# Interface mutations in a minibinder against a HEAT repeat protein

The target is a HEAT repeat domain-containing protein from Bacteroidales.

Target sequence: MEKNEILNSDCAVRRNAAGNPNTPADTLIELSKDSNCDVRSSAAGNPNTPADTLIELSKDSDYAVRSSAAGNPNTPADTLIELSKDSN

Starting binder sequence: SEELRERVKDILEQLEVLEAILRRLKRERREIKENGGDEEALKEAEELIEYIKETLRENFEEVMEVAKETGDEKLYEKVKKRATKIMKVAN

Predicted structure:
Amino acid sequence: MEKNEILNSDCAVRRNAAGNPNTPADTLIELSKDSNCDVRSSAAGNPNTPADTLIELSKDSDYAVRSSAAGNPNTPADTLIELSKDSN
Amino acid sequence: SEELRERVKDILEQLEVLEAILRRLKRERREIKENGGDEEALKEAEELIEYIKETLRENFEEVMEVAKETGDEKLYEKVKKRATKIMKVAN
């Protein structure tokens, strides 16, 4: 399924694409900016989400997204250590 | 008060994030050991794990203090149950 087809689909389709390990990185980058936090959380847990995208997801307003990013092996440990310090 | 309850919520959320970080770091430590990683990499992983464990302990103590300050016994027990479950990962 093409990137634009996924991005224009309903939330369930976008969430499933965000969690799919075969979804291309450029699509995961866009899904990481989705208005729906479940979509962003799925992207944060995806093994193919690029490290730069995960750094941004670790700063997400939704704590479940931050938690998913924190558990992703591609998120740099130094980034997570900095964010473990409560920034208010 | 509403301010104290919001702070309890924020600390609980931070505990969950810290738990996720700790689980990931422990997985990394295990992978270093299994792949014959060098002694310096293992030492660095252990230092990071200990740092996160201490941060968890500090946040646990704080959330229990703030929850007690609310004067809401039901909230205090809910917080204790949830936070204690998270702290089991620290062991």
């Amino acid at each position: 399924m093409e990137k634009n087809e996924i991005l224009n689909s309903d939330c369930a389709v976008r969430r499933n694409a965000a969690g799919n390990p075969n979804t291309p990185a450029d699509t995961l980058i866009e899904l990481s900016k989705d208005s729906n936090c479940d979509v962003r959380s799925s992207a944060a847990g995806n093994p193919n989400t690029p490290a730069d995208t995960l750094i941004e997801l670790s700063k997400d307003s939704d704590y479940a997204v931050r938690s998913s990013a924190a558990g992703n092996p591609n998120t740099p440990a130094d980034t997570l250590i900095e964010l473990s310090k409560d920034s208010n | 008060s509403e301010e104290l309850r919001e702070r309890v919520k924020d600390i609980l959320e931070q505990l969950e994030v810290l738990e996720a970080i700790l689980r990931r770091l422990k997985r990394e430590r295990r992978e270093i050991k299994e792949n014959g990683g060098d002694e310096e990499a293992l030492k660095e992983a252990e230092e990071l794990i200990e740092y996160i464990k201490e941060t968890l302990r500090e946040n646990f103590e704080e959330v229990m203090e703030v929850a007690k300050e609310t004067g809401d016994e039901k909230l205090y027990e809910k917080v204790k149950k949830r936070a204690t479950k998270i702290m089991k990962v620290a062991n």

All structures and binding outcomes described here are computational estimates, and none has been measured.

## Helix 1 and the helix 2 flank

The first variant combines p.Gln14Gly and p.Ala20Glu in binder helix 1 and is predicted to bind far worse than the starting design. Originally, Gln14 hydrogen-bonds to the backbone of target Ser84 and Ala20 rests against target Ser67; the variant cannot be placed reliably. Losing the amide or crowding in a carboxylate could each be responsible.

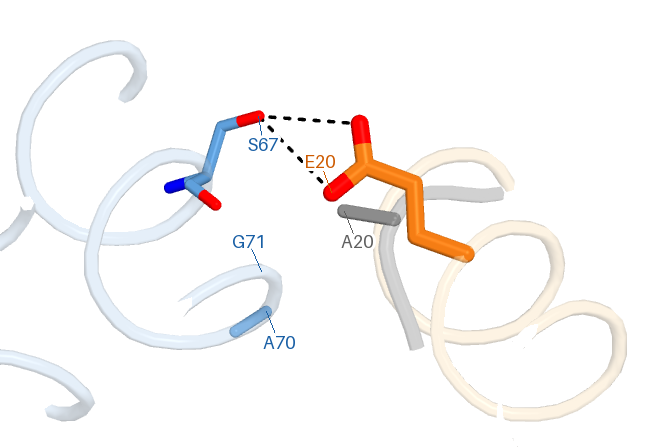
Binder p.Ala20Glu, with the old side chain gray, the new one orange, and target Ser67, Ala70 and Gly71 blue. Dashes in these pictures mark polar contacts in a single prediction; a bond that most other predictions lack is treated as absent in the text.

In helix 2, p.Tyr51Phe reduces predicted affinity. Tyr51 lies against target Ile81, and removing its hydroxyl leaves the binding geometry uncertain. That nonpolar contact does not explain the loss.

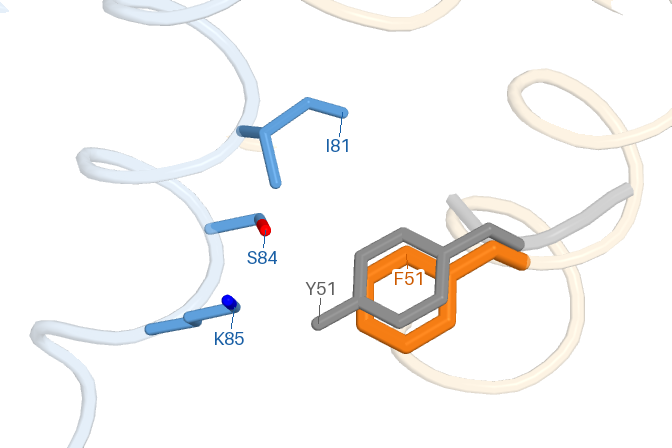
Binder p.Tyr51Phe with target Ile81, Ser84 and Lys85.

The helix 1 mutation p.Arg24Phe is predicted to destabilize the complex severely. Arg24 hydrogen-bonds to the target loop backbone at Asn72, Pro73 and Thr75 and leans on Pro73 and Leu80. A phenyl ring cannot donate these bonds, which may be why no dependable arrangement emerges.

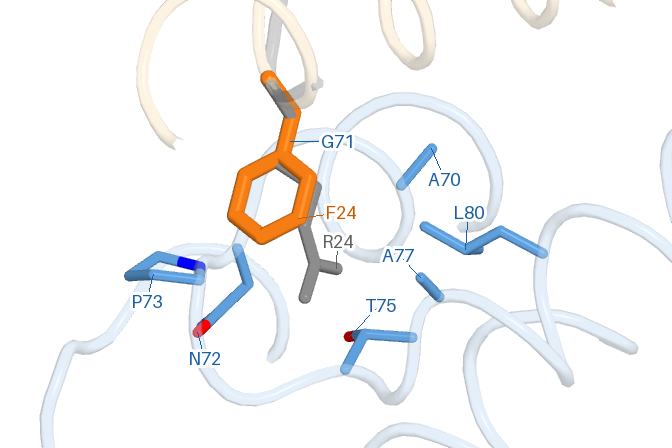
Binder p.Arg24Phe, overlaid on the earlier pose, with target Asn72, Pro73, Thr75 and Leu80.

Pairing p.Glu13Asn in helix 1 with p.Tyr51Trp has a strongly negative predicted effect. The original residues contact target Tyr63 and Ile81, respectively, whereas their replacements cannot be located with confidence. The shorter amide and the bulkier ring are not separable as causes.

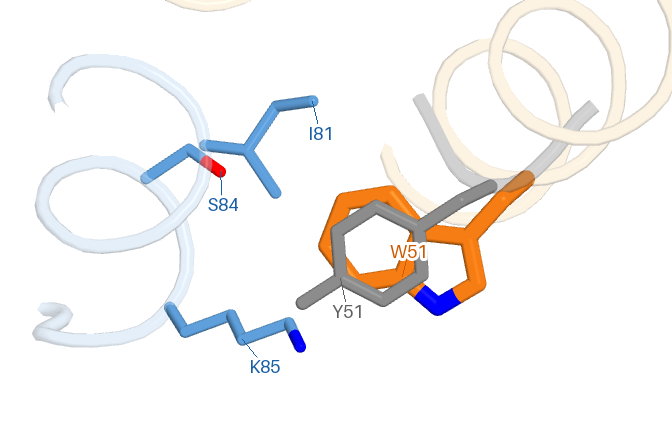
Binder p.Tyr51Trp beside target Ile81, Ser84 and Lys85.

## Around target Ser84 and the Pro73 loop

With p.Leu18Asn in helix 1, predicted affinity increases greatly. Leu18 simply rests against target Ser84, while asparagine keeps that contact and adds a hydrogen bond to its backbone, suggesting that an amide suits this polar site. Binder Arg7 also gains a salt bridge to target Asp86, although binder Glu62 now brings a like charge near that aspartate. This variant becomes the current lead.

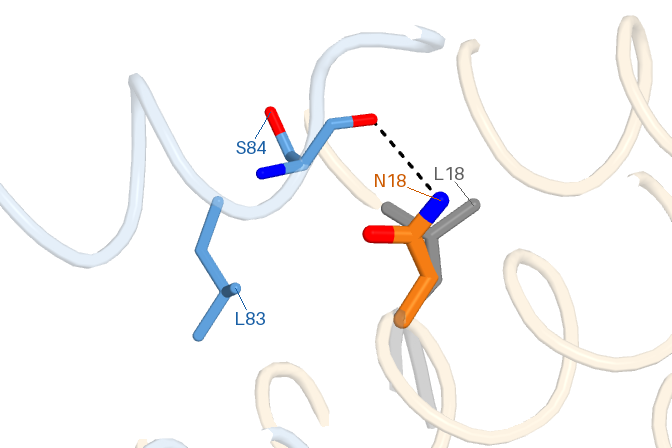
Binder p.Leu18Asn with target Leu83 and Ser84.

On this background, p.Tyr51Leu leaves predicted binding essentially unchanged. Tyr51 now only grazes target Ile81, Ser84 and Lys85, and leucine brushes Ile81 alone. The ring appears dispensable in this setting, but the current lead retains it.

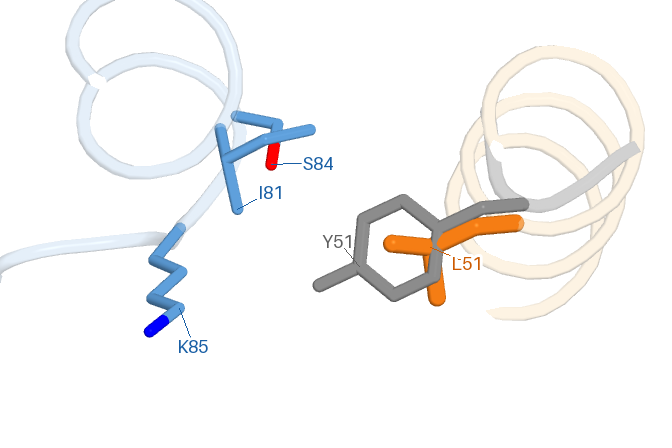
Binder p.Tyr51Leu near target Ile81, Ser84 and Lys85.

The adjacent mutations p.Arg24Leu and p.Leu25Lys sharply reduce predicted binding. In the current lead, Arg24 bonds to the target loop and Leu25 skims target Leu80; the variant has no trustworthy placement. Loss of the arginine's bonds is a plausible cause, though the lysine may contribute.

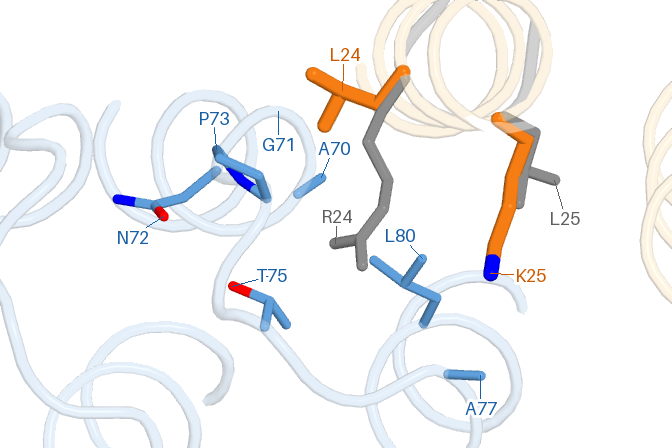
Binder p.Arg24Leu and p.Leu25Lys, overlaid on the earlier pose, with target Asn72, Pro73, Thr75 and Leu80.

A variant carrying p.Gln14Tyr and p.Asn18Leu is predicted to bind much worse. Gln14 bonds to the backbone of target Leu83 and Ser84, and Asn18 to that of Ser84. Replacing both amides with larger, more hydrophobic groups probably removes this anchoring, and the new contacts are unresolved.

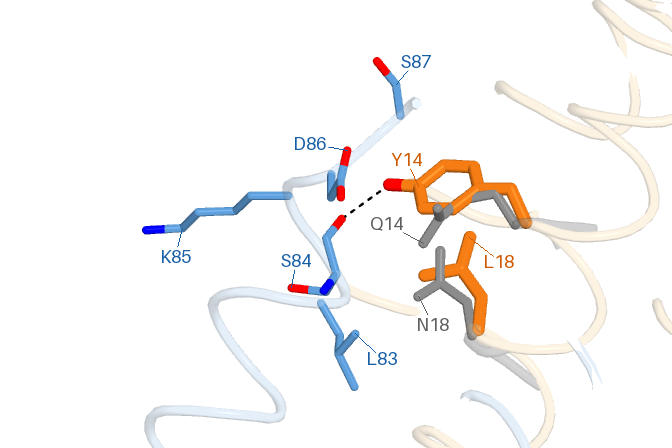
Binder p.Gln14Tyr and p.Asn18Leu with target Leu83 through Ser87.

The charge reversal p.Arg24Asp greatly decreases predicted affinity. Arginine's loop hydrogen bonds and its contacts with target Gly71, Pro73 and Leu80 give way to an ill-defined complex. Aspartate is short and offers backbone carbonyls no donor, which likely accounts for the result.

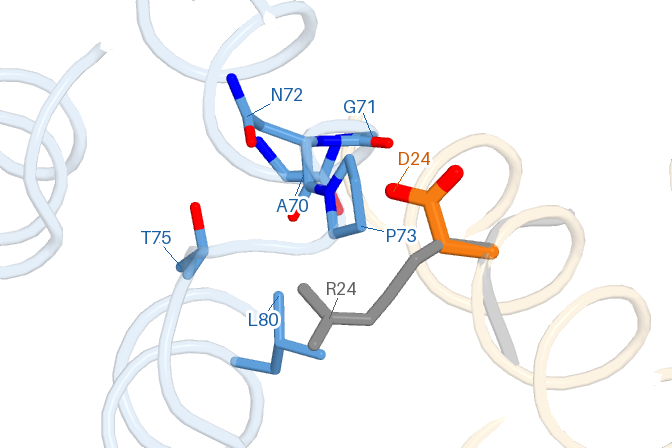
Binder p.Arg24Asp, overlaid on the earlier pose, with target Gly71, Asn72, Pro73 and Thr75.

Further along helix 1, p.Glu28Asp is predicted to stabilize the complex and joins the current lead. Glu28 makes marginal contact with target Pro73, while the shorter aspartate has no persistent partner. Binder Tyr51 settles against target Ile81, and binder Arg24 loses its hydrogen bond to Pro73. These mixed shifts do not clearly explain the gain.

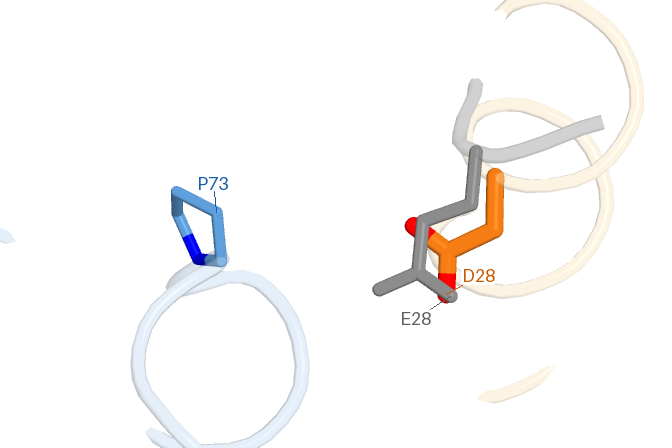
Binder p.Glu28Asp near target Pro73.

## The target helices bearing Tyr63 and Leu83

The same shortening earlier in helix 1, p.Glu16Asp, has a negative predicted effect. Both side chains lie against target Tyr63, and binder Val17 gains a contact with target Ser67. Aspartate may cover the aromatic ring less well, although the contacts reveal no obvious loss.

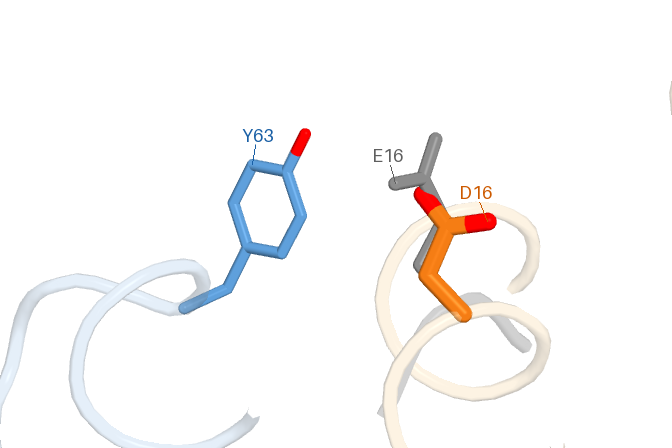
Binder p.Glu16Asp beside target Tyr63.

The reversion p.Asn18Leu is predicted to bind worse. Leucine still touches target Ser84 but lacks asparagine's hydrogen bond to its backbone. This isolated mutation supports the inference that the bond is useful, and Asn18 stays.

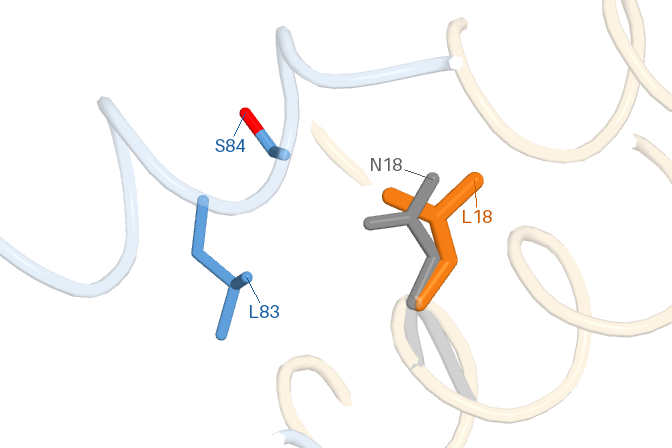
Binder p.Asn18Leu with target Leu83 and Ser84.

Together, p.Val17Glu and p.Arg27Leu in helix 1 are predicted to destabilize the complex strongly. Beforehand, Val17 contacts target Leu83 and Arg27 bonds to the backbone of target Gly71; afterwards, the binder's position is uncertain. A charge beside a hydrophobic residue, a lost donor, or both could be responsible.

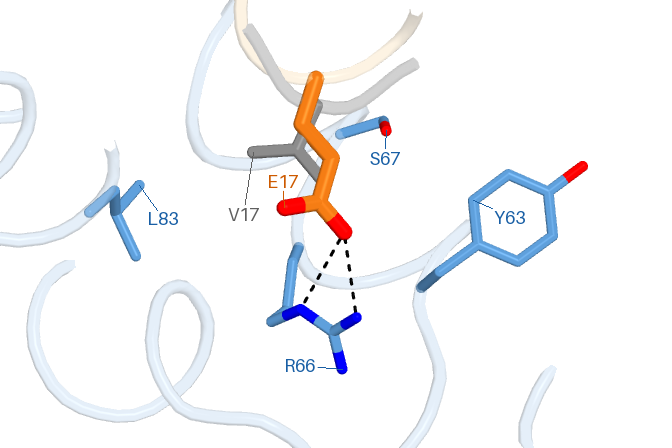
Binder p.Val17Glu with target Tyr63, Arg66, Ser67 and Leu83.

With p.Glu16Val and p.Ala20Asn, predicted binding is about the same, and neither is carried forward. Valine preserves the contact with target Tyr63. Asn20 replaces alanine's simple contact with hydrogen bonds to the backbone and side chain of target Ser67, which binder Val17 now also touches. The new bonds may merely repay the cost of shedding water, or the mutations may offset each other.

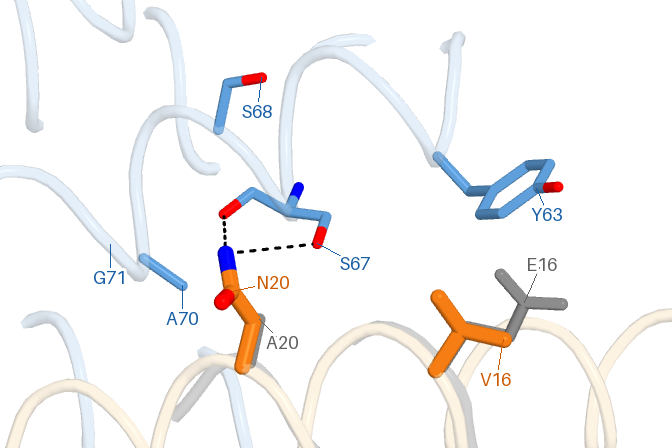
Binder p.Ala20Asn and p.Glu16Val with target Tyr63, Ser67 and Ala70.

Predicted affinity falls steeply with p.Ile21Met in helix 1. Ile21 nestles among target Leu80, Leu83 and Ser84, whereas methionine misses Leu83. Binder Val17 also leaves Leu83 for target Arg66 and Ser67, and binder Arg24 gains contact with target Gly71. Branched isoleucine seems to fit this patch better than a flexible, linear chain.

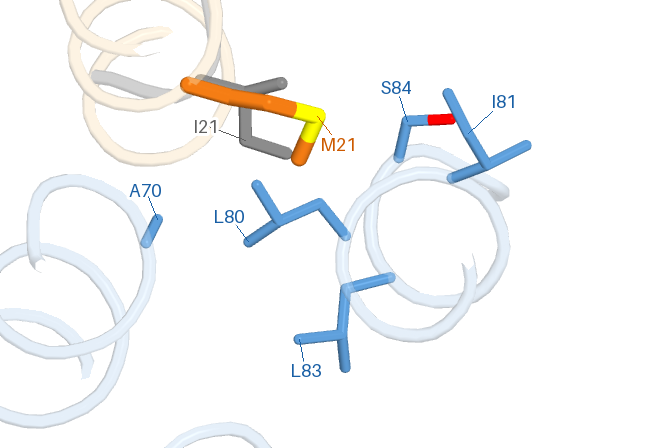
Binder p.Ile21Met among target Leu80, Leu83 and Ser84.

## The periphery and loop contacts of helix 1

Introducing p.Glu19Arg with p.Lys26Phe improves predicted binding, and both enter the current lead. Neither position contacts the target consistently, before or after. Binder Arg24 gains a hydrogen bond to the backbone of target Ala70, while binder Val17 and Tyr51 lose contact with target Leu83 and Ile81, respectively. The benefit appears indirect and cannot be assigned to either mutation.

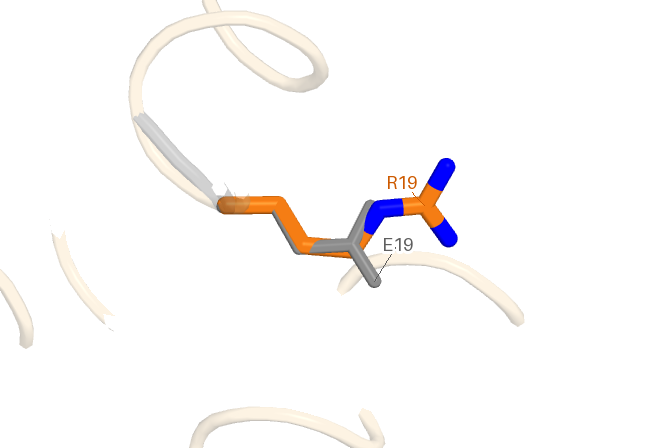
Binder p.Glu19Arg, with no target residue close enough to be drawn.

The predicted effect of p.Arg7Lys with p.Glu13Arg is negative. Lysine does not maintain Arg7's salt bridge to target Asp86, while position 13 keeps its contact with target Tyr63. Binder Arg24 loses its bond to target Ala70, although binder Val17 regains target Leu83. The lost polar interactions offer a likely explanation, but the charge reversal may also matter.

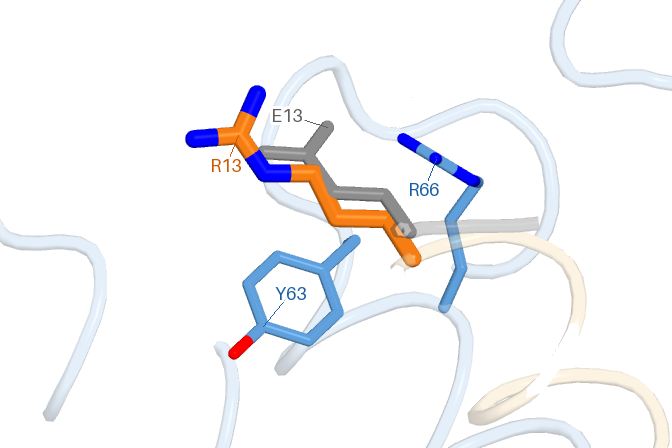
Binder p.Glu13Arg with target Tyr63 and Arg66.

Combining p.Gln14Thr with p.Arg24Thr greatly reduces predicted binding. Position 14 trades backbone bonds at target Leu83 and Ser84 for one at Ser87. Thr24 still bonds to target Ala70 and touches Leu80 but no longer engages the loop. Binder Asn18 also loses its packing against target Ser84, and the contacts of binder Val17 and Ala20 shift. Threonine may be too short at either position or both.

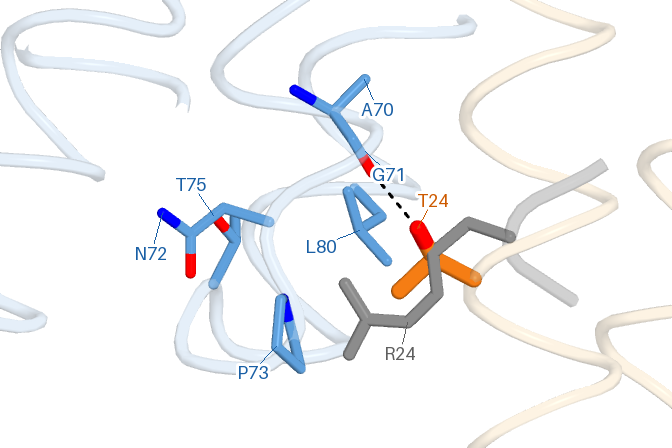
Binder p.Arg24Thr with target Ala70, Asn72, Thr75 and Leu80.

## The interface as a whole

The best design carries p.Leu18Asn, p.Glu19Arg, p.Lys26Phe and p.Glu28Asp. It is predicted to bind far better than the starting design, through a confidently modelled interface.

Final binder sequence: SEELRERVKDILEQLEVNRAILRRLFRDRREIKENGGDEEALKEAEELIEYIKETLRENFEEVMEVAKETGDEKLYEKVKKRATKIMKVAN

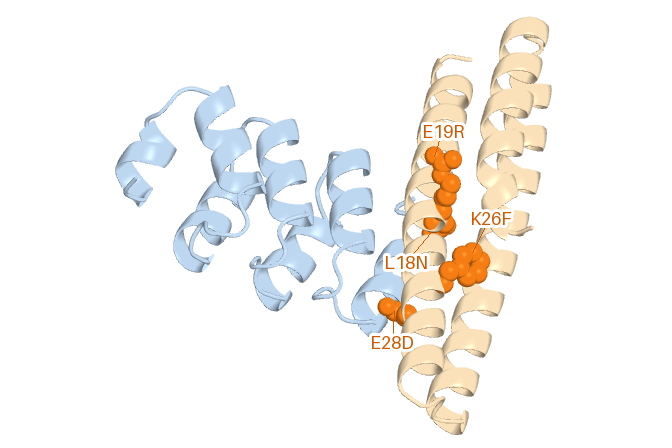
The final complex, with the target pale blue, the binder pale orange and side chains that differ from the start as orange spheres.

The predictions favor a binder helix that offers hydrogen bonds to the target backbone on either side of a compact hydrophobic contact. On one side, binder position 24 calls for arginine, which reaches target Ala70, Asn72 and Thr75; every variant replacing it is predicted to bind far worse. On the other, asparagine is preferred to leucine at binder position 18, beside target Ser84, although the final model shows only packing there. Between them, branched Ile21 fits against target Leu80, Leu83 and Ser84.

On the weaker evidence of paired mutations, the predictions also favor keeping binder Gln14 and Arg27 for backbone bonding, a nonpolar Val17, and Arg7 opposite target Asp86. Binder Asp28 and the Arg19 and Phe26 pair appear to help without steady contact. The models argue against shortening Arg24 or making it hydrophobic, and against methionine at binder position 21, aspartate at 16 and, in the starting background, phenylalanine at 51.